# Reading a minibinder's interface with a tyrosine phosphatase domain

The target is a tyrosine-specific protein phosphatase domain-containing protein from *Alteromonas*, possibly just one domain of it. The binding site spans helices, strands and loops, mixing aromatic side chains with charged ones.

Target sequence: MADDNGRFPWFSLYGGKICFGNRPDTASWAPLLSAKVSHIATVQTRDENAADIRHQCLTSGLKWMWVPFETTSISASIEEAFLHQYLREITTVLKDGAHLYLHCDSTLSRCSLLFYALCHYNRLPSDSAYCALHSINPQANALSRRELKWAASLGHAALKG

The starting binder has 63 residues and meets the target mostly through its third helix.

Starting sequence: MSELEALEKKAKKNPDDIKLWKDFKKLLKEEKSKSMTKEMIKYYIKRFDDFLERKLFNKNILQ

Folding the sequences together gives this model.
């Protein structure tokens, strides 16, 4: 009753809240503020104009973090090293009590894989991580079993590293 | 273990050491192995540039 998350599929983790959705457009900012979002994480690259979202966050008084996560197989080894840092940074802001909204493109694929890796990095059981993923992205069944196993293994590797 | 692999391992163990990540990027620029084309190396450099620049933006919120 007391919170605004009826429109946002918040998942509580480490004293913060996290969800993800589409790249914010002009109509997105009032709902984001109403939901008490504190941080926007842009899960897109420089070539995808991540900087535009930074400018909107500055205007709206939201904190911006950049998570230029990419899922192409051509760079998998190097992205694994980067992913460990992304997971550490996301975990840090959640431990500080952030209400964190992640976004990528409209497929939500990178956000879904990053979130699933984050769940495993934070030692959620696989069934809990899977349920949490679907509570945020009901279309997550479009992700292959191979992709989900890859994300889980990266979350576990980052934890061991 | 190749020099590239050794430096990657060290950077993973010392994630906040910007110099190690910059050294890794520099060594990658010089990589001439058969398994990496010039196109692949250029793509990796873009990924490194994004990764390194994001550390600057994220520093202020991670304090």

Every structure and binding effect here comes from computation, with no experiment behind it. Each mutant is built from, and compared with, the best design so far, called the working design.

## W21F+L62K

Binder W21 rests on target A81 and F82, and binder L62 on target E89 and T92. Can a smaller ring and a lysine stand in?

Predicted binding is far weaker, and no reliable bound structure emerges. Lost nonpolar contact at either position could be responsible.

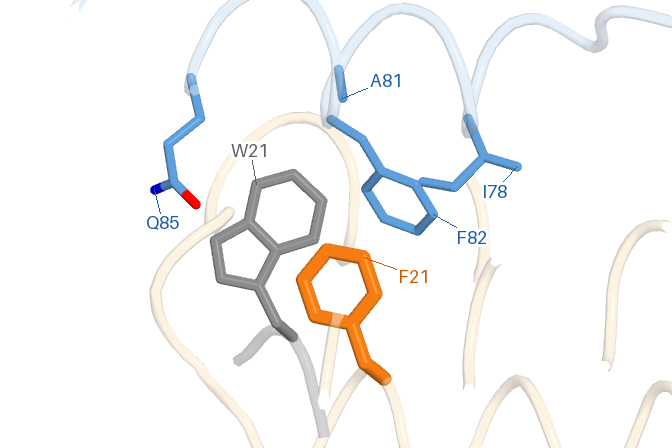
W21F near target A81 and F82, with the old side chain gray, the new one orange and target residues blue. Dashes in these pictures mark polar contacts in a single prediction; the text counts only contacts that most of the models share.

## Y44R+K55R

Binder Y44 lies against target I74, S75 and I78 and hydrogen-bonds to the I74 backbone, while binder K55 grazes target Q85 and E89. What happens with arginine at both?

Computed binding goes up, and this becomes the working design. The arginines make little contact, with R44 just reaching target A76 and E79. Binder E8 and K12 now meet target I78, so the benefit may be indirect.

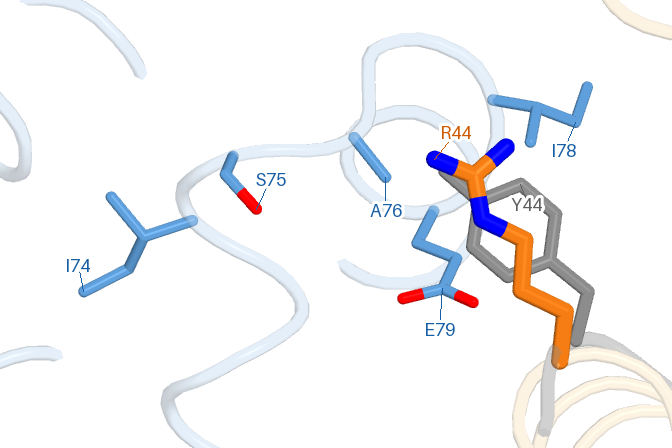
Y44R beside target I74, S75, A76, I78 and E79.

## R47F+F57I

Binder R47 touches target T45 and E79, and binder F57 covers target R54, W64 and W66. How do a new ring and a lost one balance out?

The pair is predicted to be very harmful. F47 meets target E79 and F82, while I57 loses target W66. A greasy ring beside a glutamate may be a poor match.

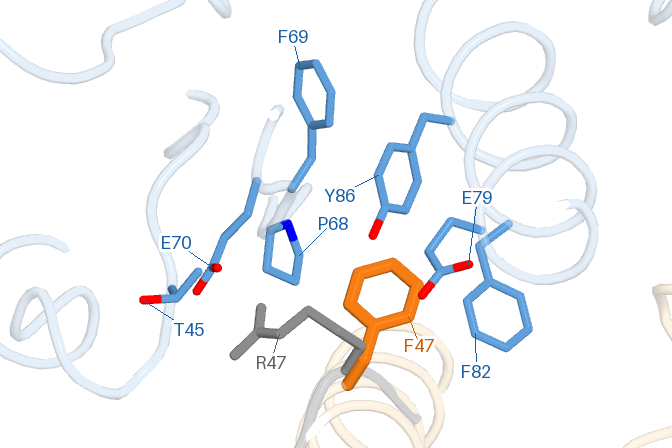
R47F among target T45, E70, E79 and F82.

## F48L+F57I

Binder F48 leans on target I78 and F82, and F57 on target R54, W64 and W66. Can aliphatic side chains replace both rings?

Predicted binding is stronger, and both changes are kept. L48 retains target F82, and I57 retains target R54 and W64. Binder R47 gains a salt bridge to target E79 and a hydrogen bond to the P68 backbone, perhaps because smaller neighbors let the helix settle. The shared F57I also casts suspicion on R47F in the previous mutant.

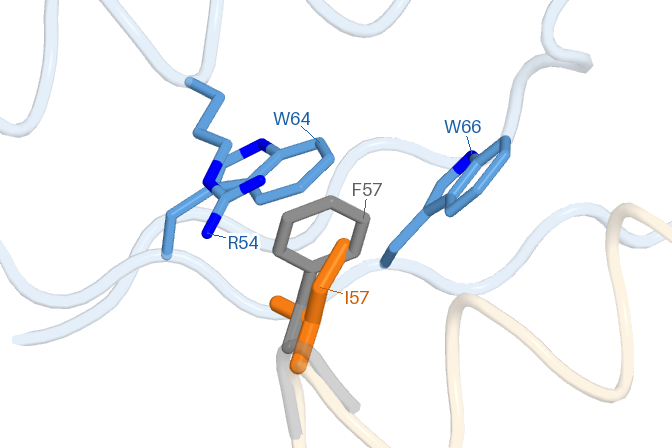
F57I against target R54, W64 and W66.

## E8V+I57K

Binder E8 brushes target S77 and I78, and I57 sits against target R54 and W64. What does removing an acid and adding a base do?

Computed binding goes down. V8 makes no lasting contact, and K57 keeps the old partners but brings positive charge near target R54. Either change could contribute.

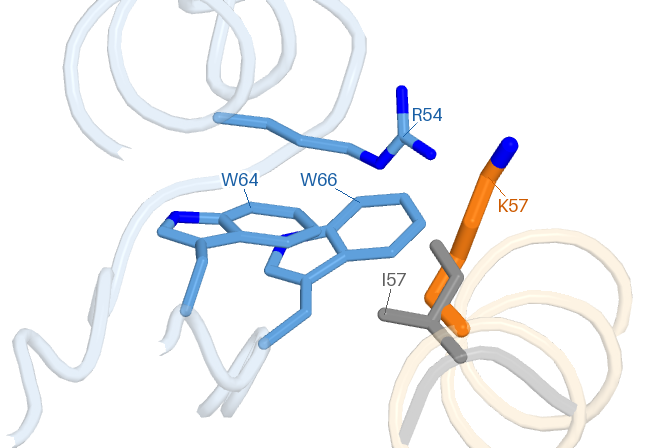
I57K near target R54, W64 and W66.

## R47K+E53T

Binder R47 bonds to target E79 and the P68 backbone. Binder E53 pairs with target R46 and touches W66. Will lysine and threonine serve?

Predicted binding is much weaker. K47 forms its salt bridge with target E70 instead, and T53 keeps only W66. Binder D49 and D50 also lose hydrogen bonds to target R46, suggesting a wider loosening along that loop.

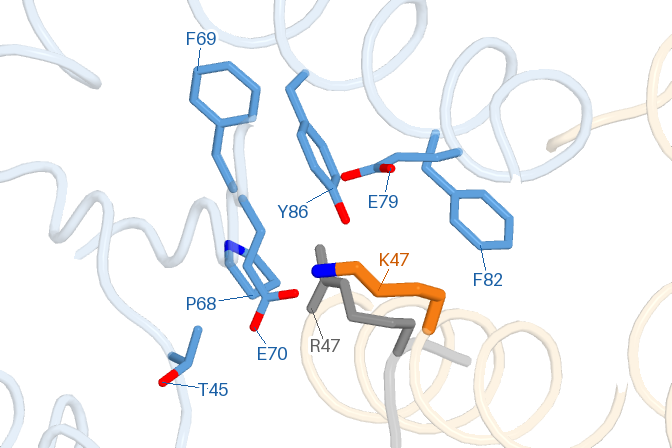
R47K among target P68, E70, E79 and F82.

## I57R

Binder I57 contacts target R54 and W64. How does arginine fare here, with nothing else changed?

Computed binding drops sharply. R57 reaches the same residues, while binder N58 loses target M65. A bulky, positive guanidinium group probably fits badly beside the target's own arginine.

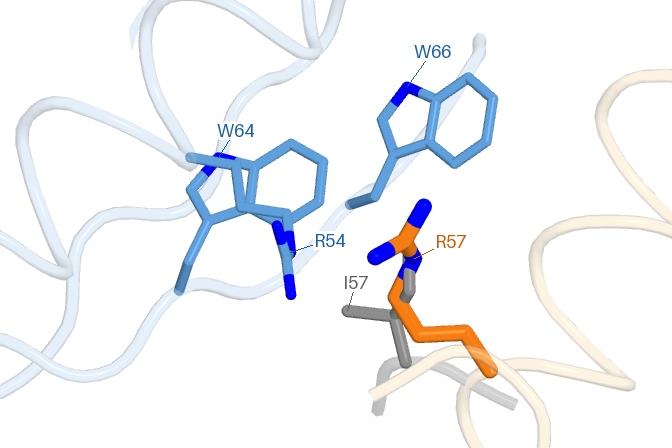
I57R near target R54, W64 and W66.

## R47S+R54S

Binder R47 holds target E79 and the P68 backbone. Binder R54 lies across target W66, P68 and Y86 and pairs with E89. What if both shrink to serine?

The pair is predicted to be harmless, but without a gain it is not kept. S47 makes only faint contact, while S54 still meets target W66, P68 and Y86, hydrogen-bonding to the last. Binder R55 takes over the salt bridge to target E89, which may offset the losses.

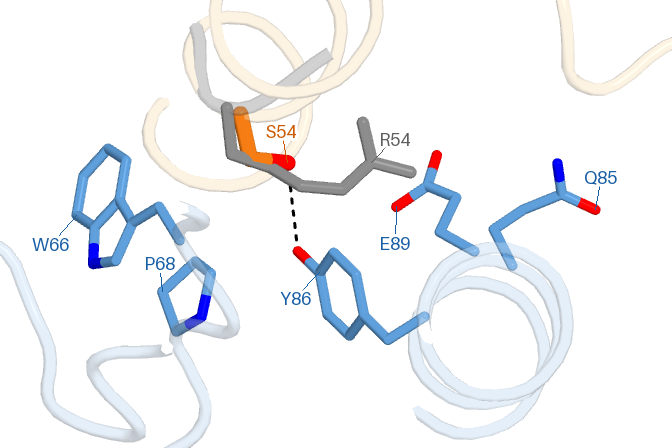
R54S among target W66, P68, Y86 and E89.

## K46W+I61Q

Binder K46 pairs with target D47, and I61 rests on target K63 and M65. What do tryptophan and glutamine bring?

Predicted binding is weaker. W46 hydrogen-bonds to target D47 and touches E70, while Q61 only skims target R54 and W64. Losing both the charge pair and the isoleucine's packing may explain it.

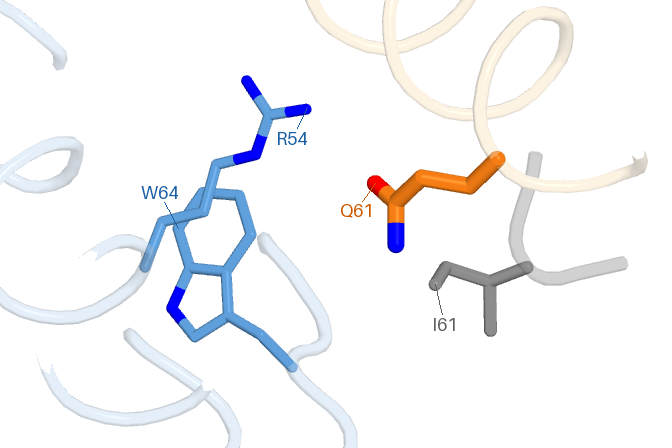
I61Q near target R54 and W64, with the old binder overlaid on the new pose.

## D49E+L62Y

Binder D49 makes a backbone hydrogen bond to target R46, and L62 touches target E89 and T92. Is there room for larger residues?

Computed binding falls a long way. E49 hardly reaches target R46, while Y62 bonds to the target's E89 backbone and meets T92 and V93. Binder N58 loses target M65, so the ring may be displacing the helix end.

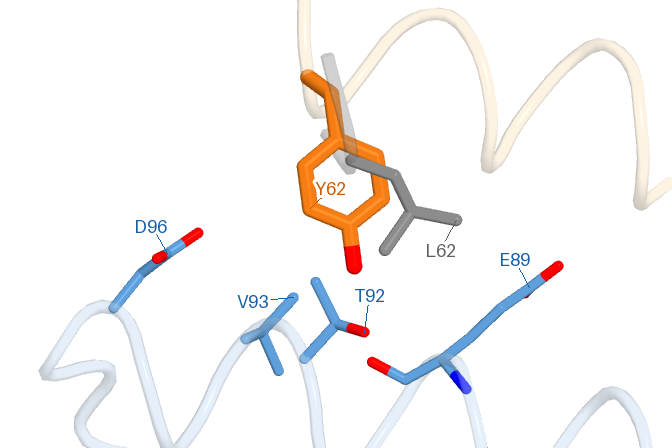
L62Y beside target E89, T92, V93 and D96.

## E8D+F51M

Binder E8 grazes target S77 and I78, and F51 nestles among target F82, Q85 and Y86. How do aspartate and methionine compare?

Together they are predicted to be strongly harmful. D8 behaves much like E8, but M51 shifts toward target E79 and F82, away from Q85 and Y86. Hydrogen bonds to target R46 also vanish, though these contacts do not settle the cause.

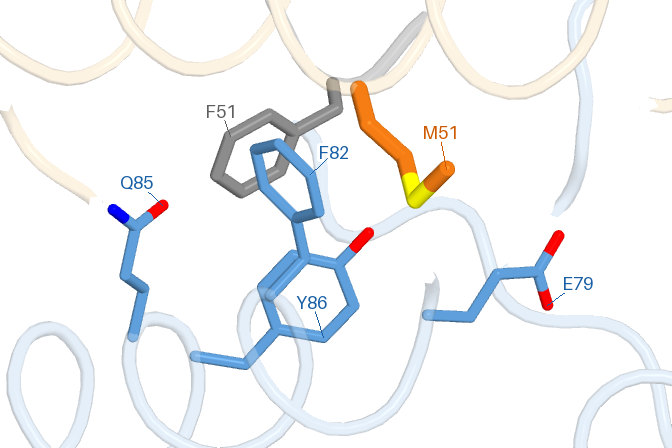
F51M among target E79, F82, Q85 and Y86.

## F51N+R54A

Binder F51 touches target F82, Q85 and Y86. Binder R54 covers target W66, P68 and Y86 and pairs with E89. Can two much smaller residues fill these places?

Computed binding goes up, giving a new working design. N51 keeps target F82 and hydrogen-bonds to E79 and Y86, bonds that methionine did not supply. A54 still contacts target W66, P68 and Y86. Polar pairing and a closer fit plausibly cooperate, though neither change is tested alone.

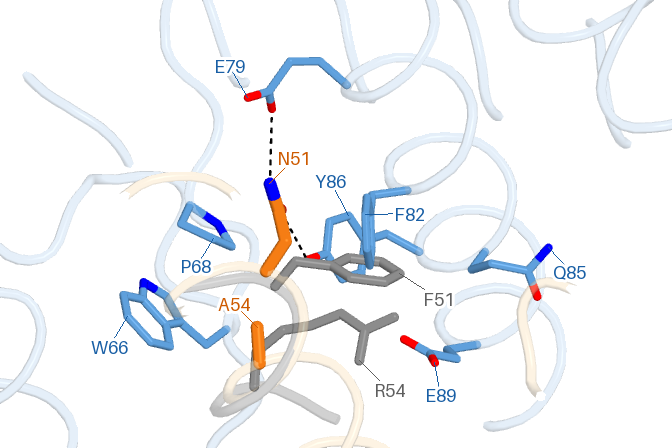
F51N+R54A amid target W66, P68, E79, F82 and Y86.

## Y43T+E53N

Binder Y43 hydrogen-bonds to target E70, while E53 pairs with target R46 and touches W66. How much do these polar links matter?

Predicted binding is about the same, so the working design stands. T43 has no stable contact and N53 keeps only target W66, suggesting that the lost links are dispensable here.

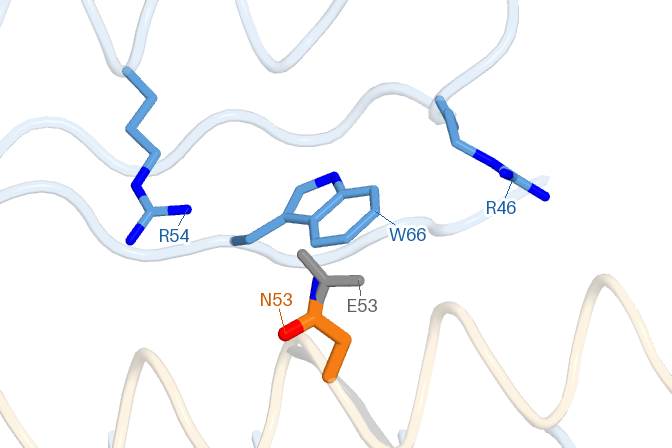
E53N near target R46, R54 and W66.

## L48F+D50E

Binder L48 touches target F82, and D50 pairs with target R46 beside W66. What follows from restoring the ring and lengthening the acid?

The combination is predicted to be very harmful. F48 gains no new partner. E50 keeps the salt bridge but comes close to target D47, so repulsion or crowding may be the cost.

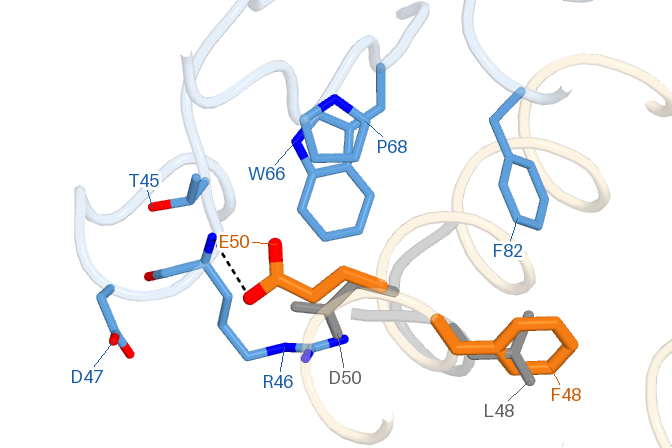
L48F+D50E near target R46, D47, W66 and F82.

## I57K+I61V

Binder I57 meets target R54 and W64, and I61 meets target K63. How does lysine do alongside a shorter neighbor?

Computed binding holds roughly level, and neither change is kept. V61 retains target K63, while K57 loses W64 and again sits near target R54. Positive charge at 57 thus seems tolerable in some settings, for reasons the contacts leave unclear.

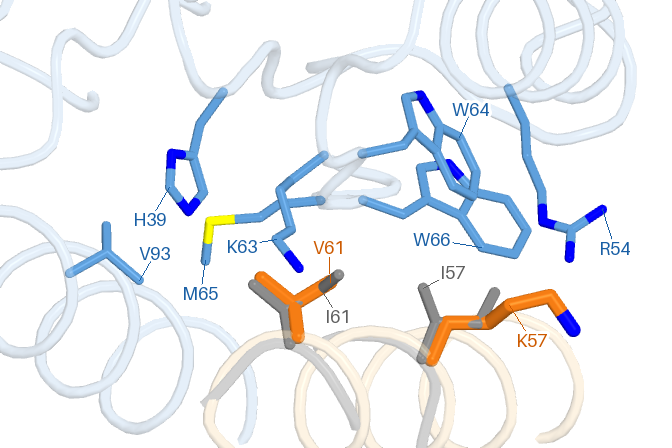
I57K+I61V near target R54, K63, W64 and M65.

## L52V

Binder L52 rests against target F82. What does trimming it by one carbon do?

The change is predicted to be helpful and joins the working design. V52 only brushes target F82, but binder K12, R47 and D49 gain contacts with target S77, E79 and R46, respectively. Less bulk probably lets the surrounding interface seat better.

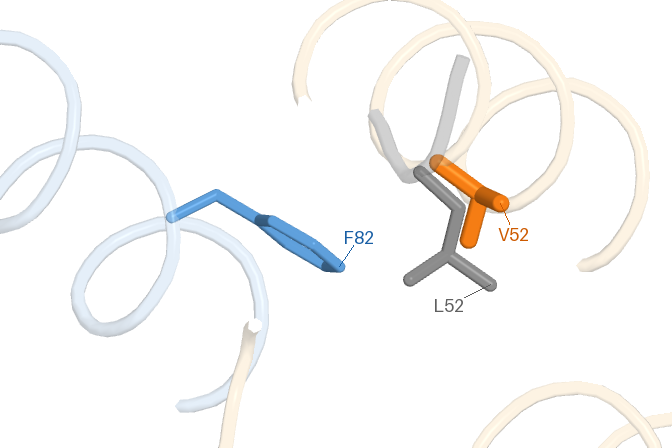
L52V beside target F82.

## E8F+Y43S

Binder E8 contacts target I78, and Y43 hydrogen-bonds to target E70 and T72. What if one position gains a ring and the other loses one?

Predicted binding is far weaker. F8 lies on target S77 and I78, which binder K12 no longer reaches, and S43 loses steady contact. Since threonine was tolerated at 43 earlier, displacement of K12 is a plausible cause, though unproven.

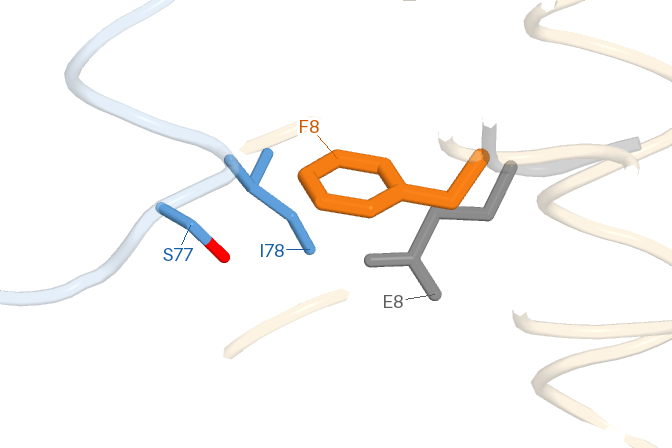
E8F against target S77 and I78.

## What the predictions favor

The best design carries Y44R+F48L+F51N+L52V+R54A+K55R+F57I. Its predicted binding is far stronger than the starting binder's, with a confidently modelled interface.

Final sequence: MSELEALEKKAKKNPDDIKLWKDFKKLLKEEKSKSMTKEMIKYRIKRLDDNVEARLINKNILQ

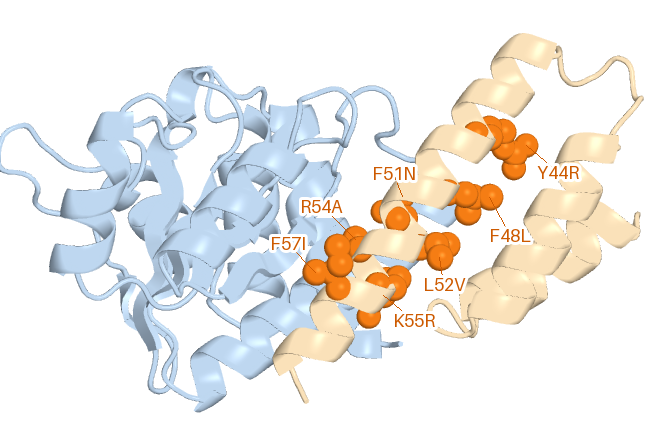
The final complex, with the target pale blue, the binder pale orange and changed side chains as orange spheres.

The predictions favor modest side chains against the target's aromatics. Binder L48 and V52 face target F82, A54 fits against target W66, P68 and Y86, and I57 meets target W64. Binder N51 supplies hydrogen bonds to target E79 and Y86. Binder W21 and L62 provide nonpolar contact on the flanks, and no mutant replacing them does well.

Complementary charges surround this center: binder D50 with target R46, K46 with target D47, R47 with target E70 and E79, and R55 with target E89. Not every polar link appears essential, since some mutants changing binder 43, 47 or 53 break even.

The clearest thing to avoid is arginine at binder 57. Paired changes also counsel caution with new rings at binder 8, 46, 47, 48 and 62, and with longer acids at 49 and 50. In these models, the target rewards close fit more than added bulk.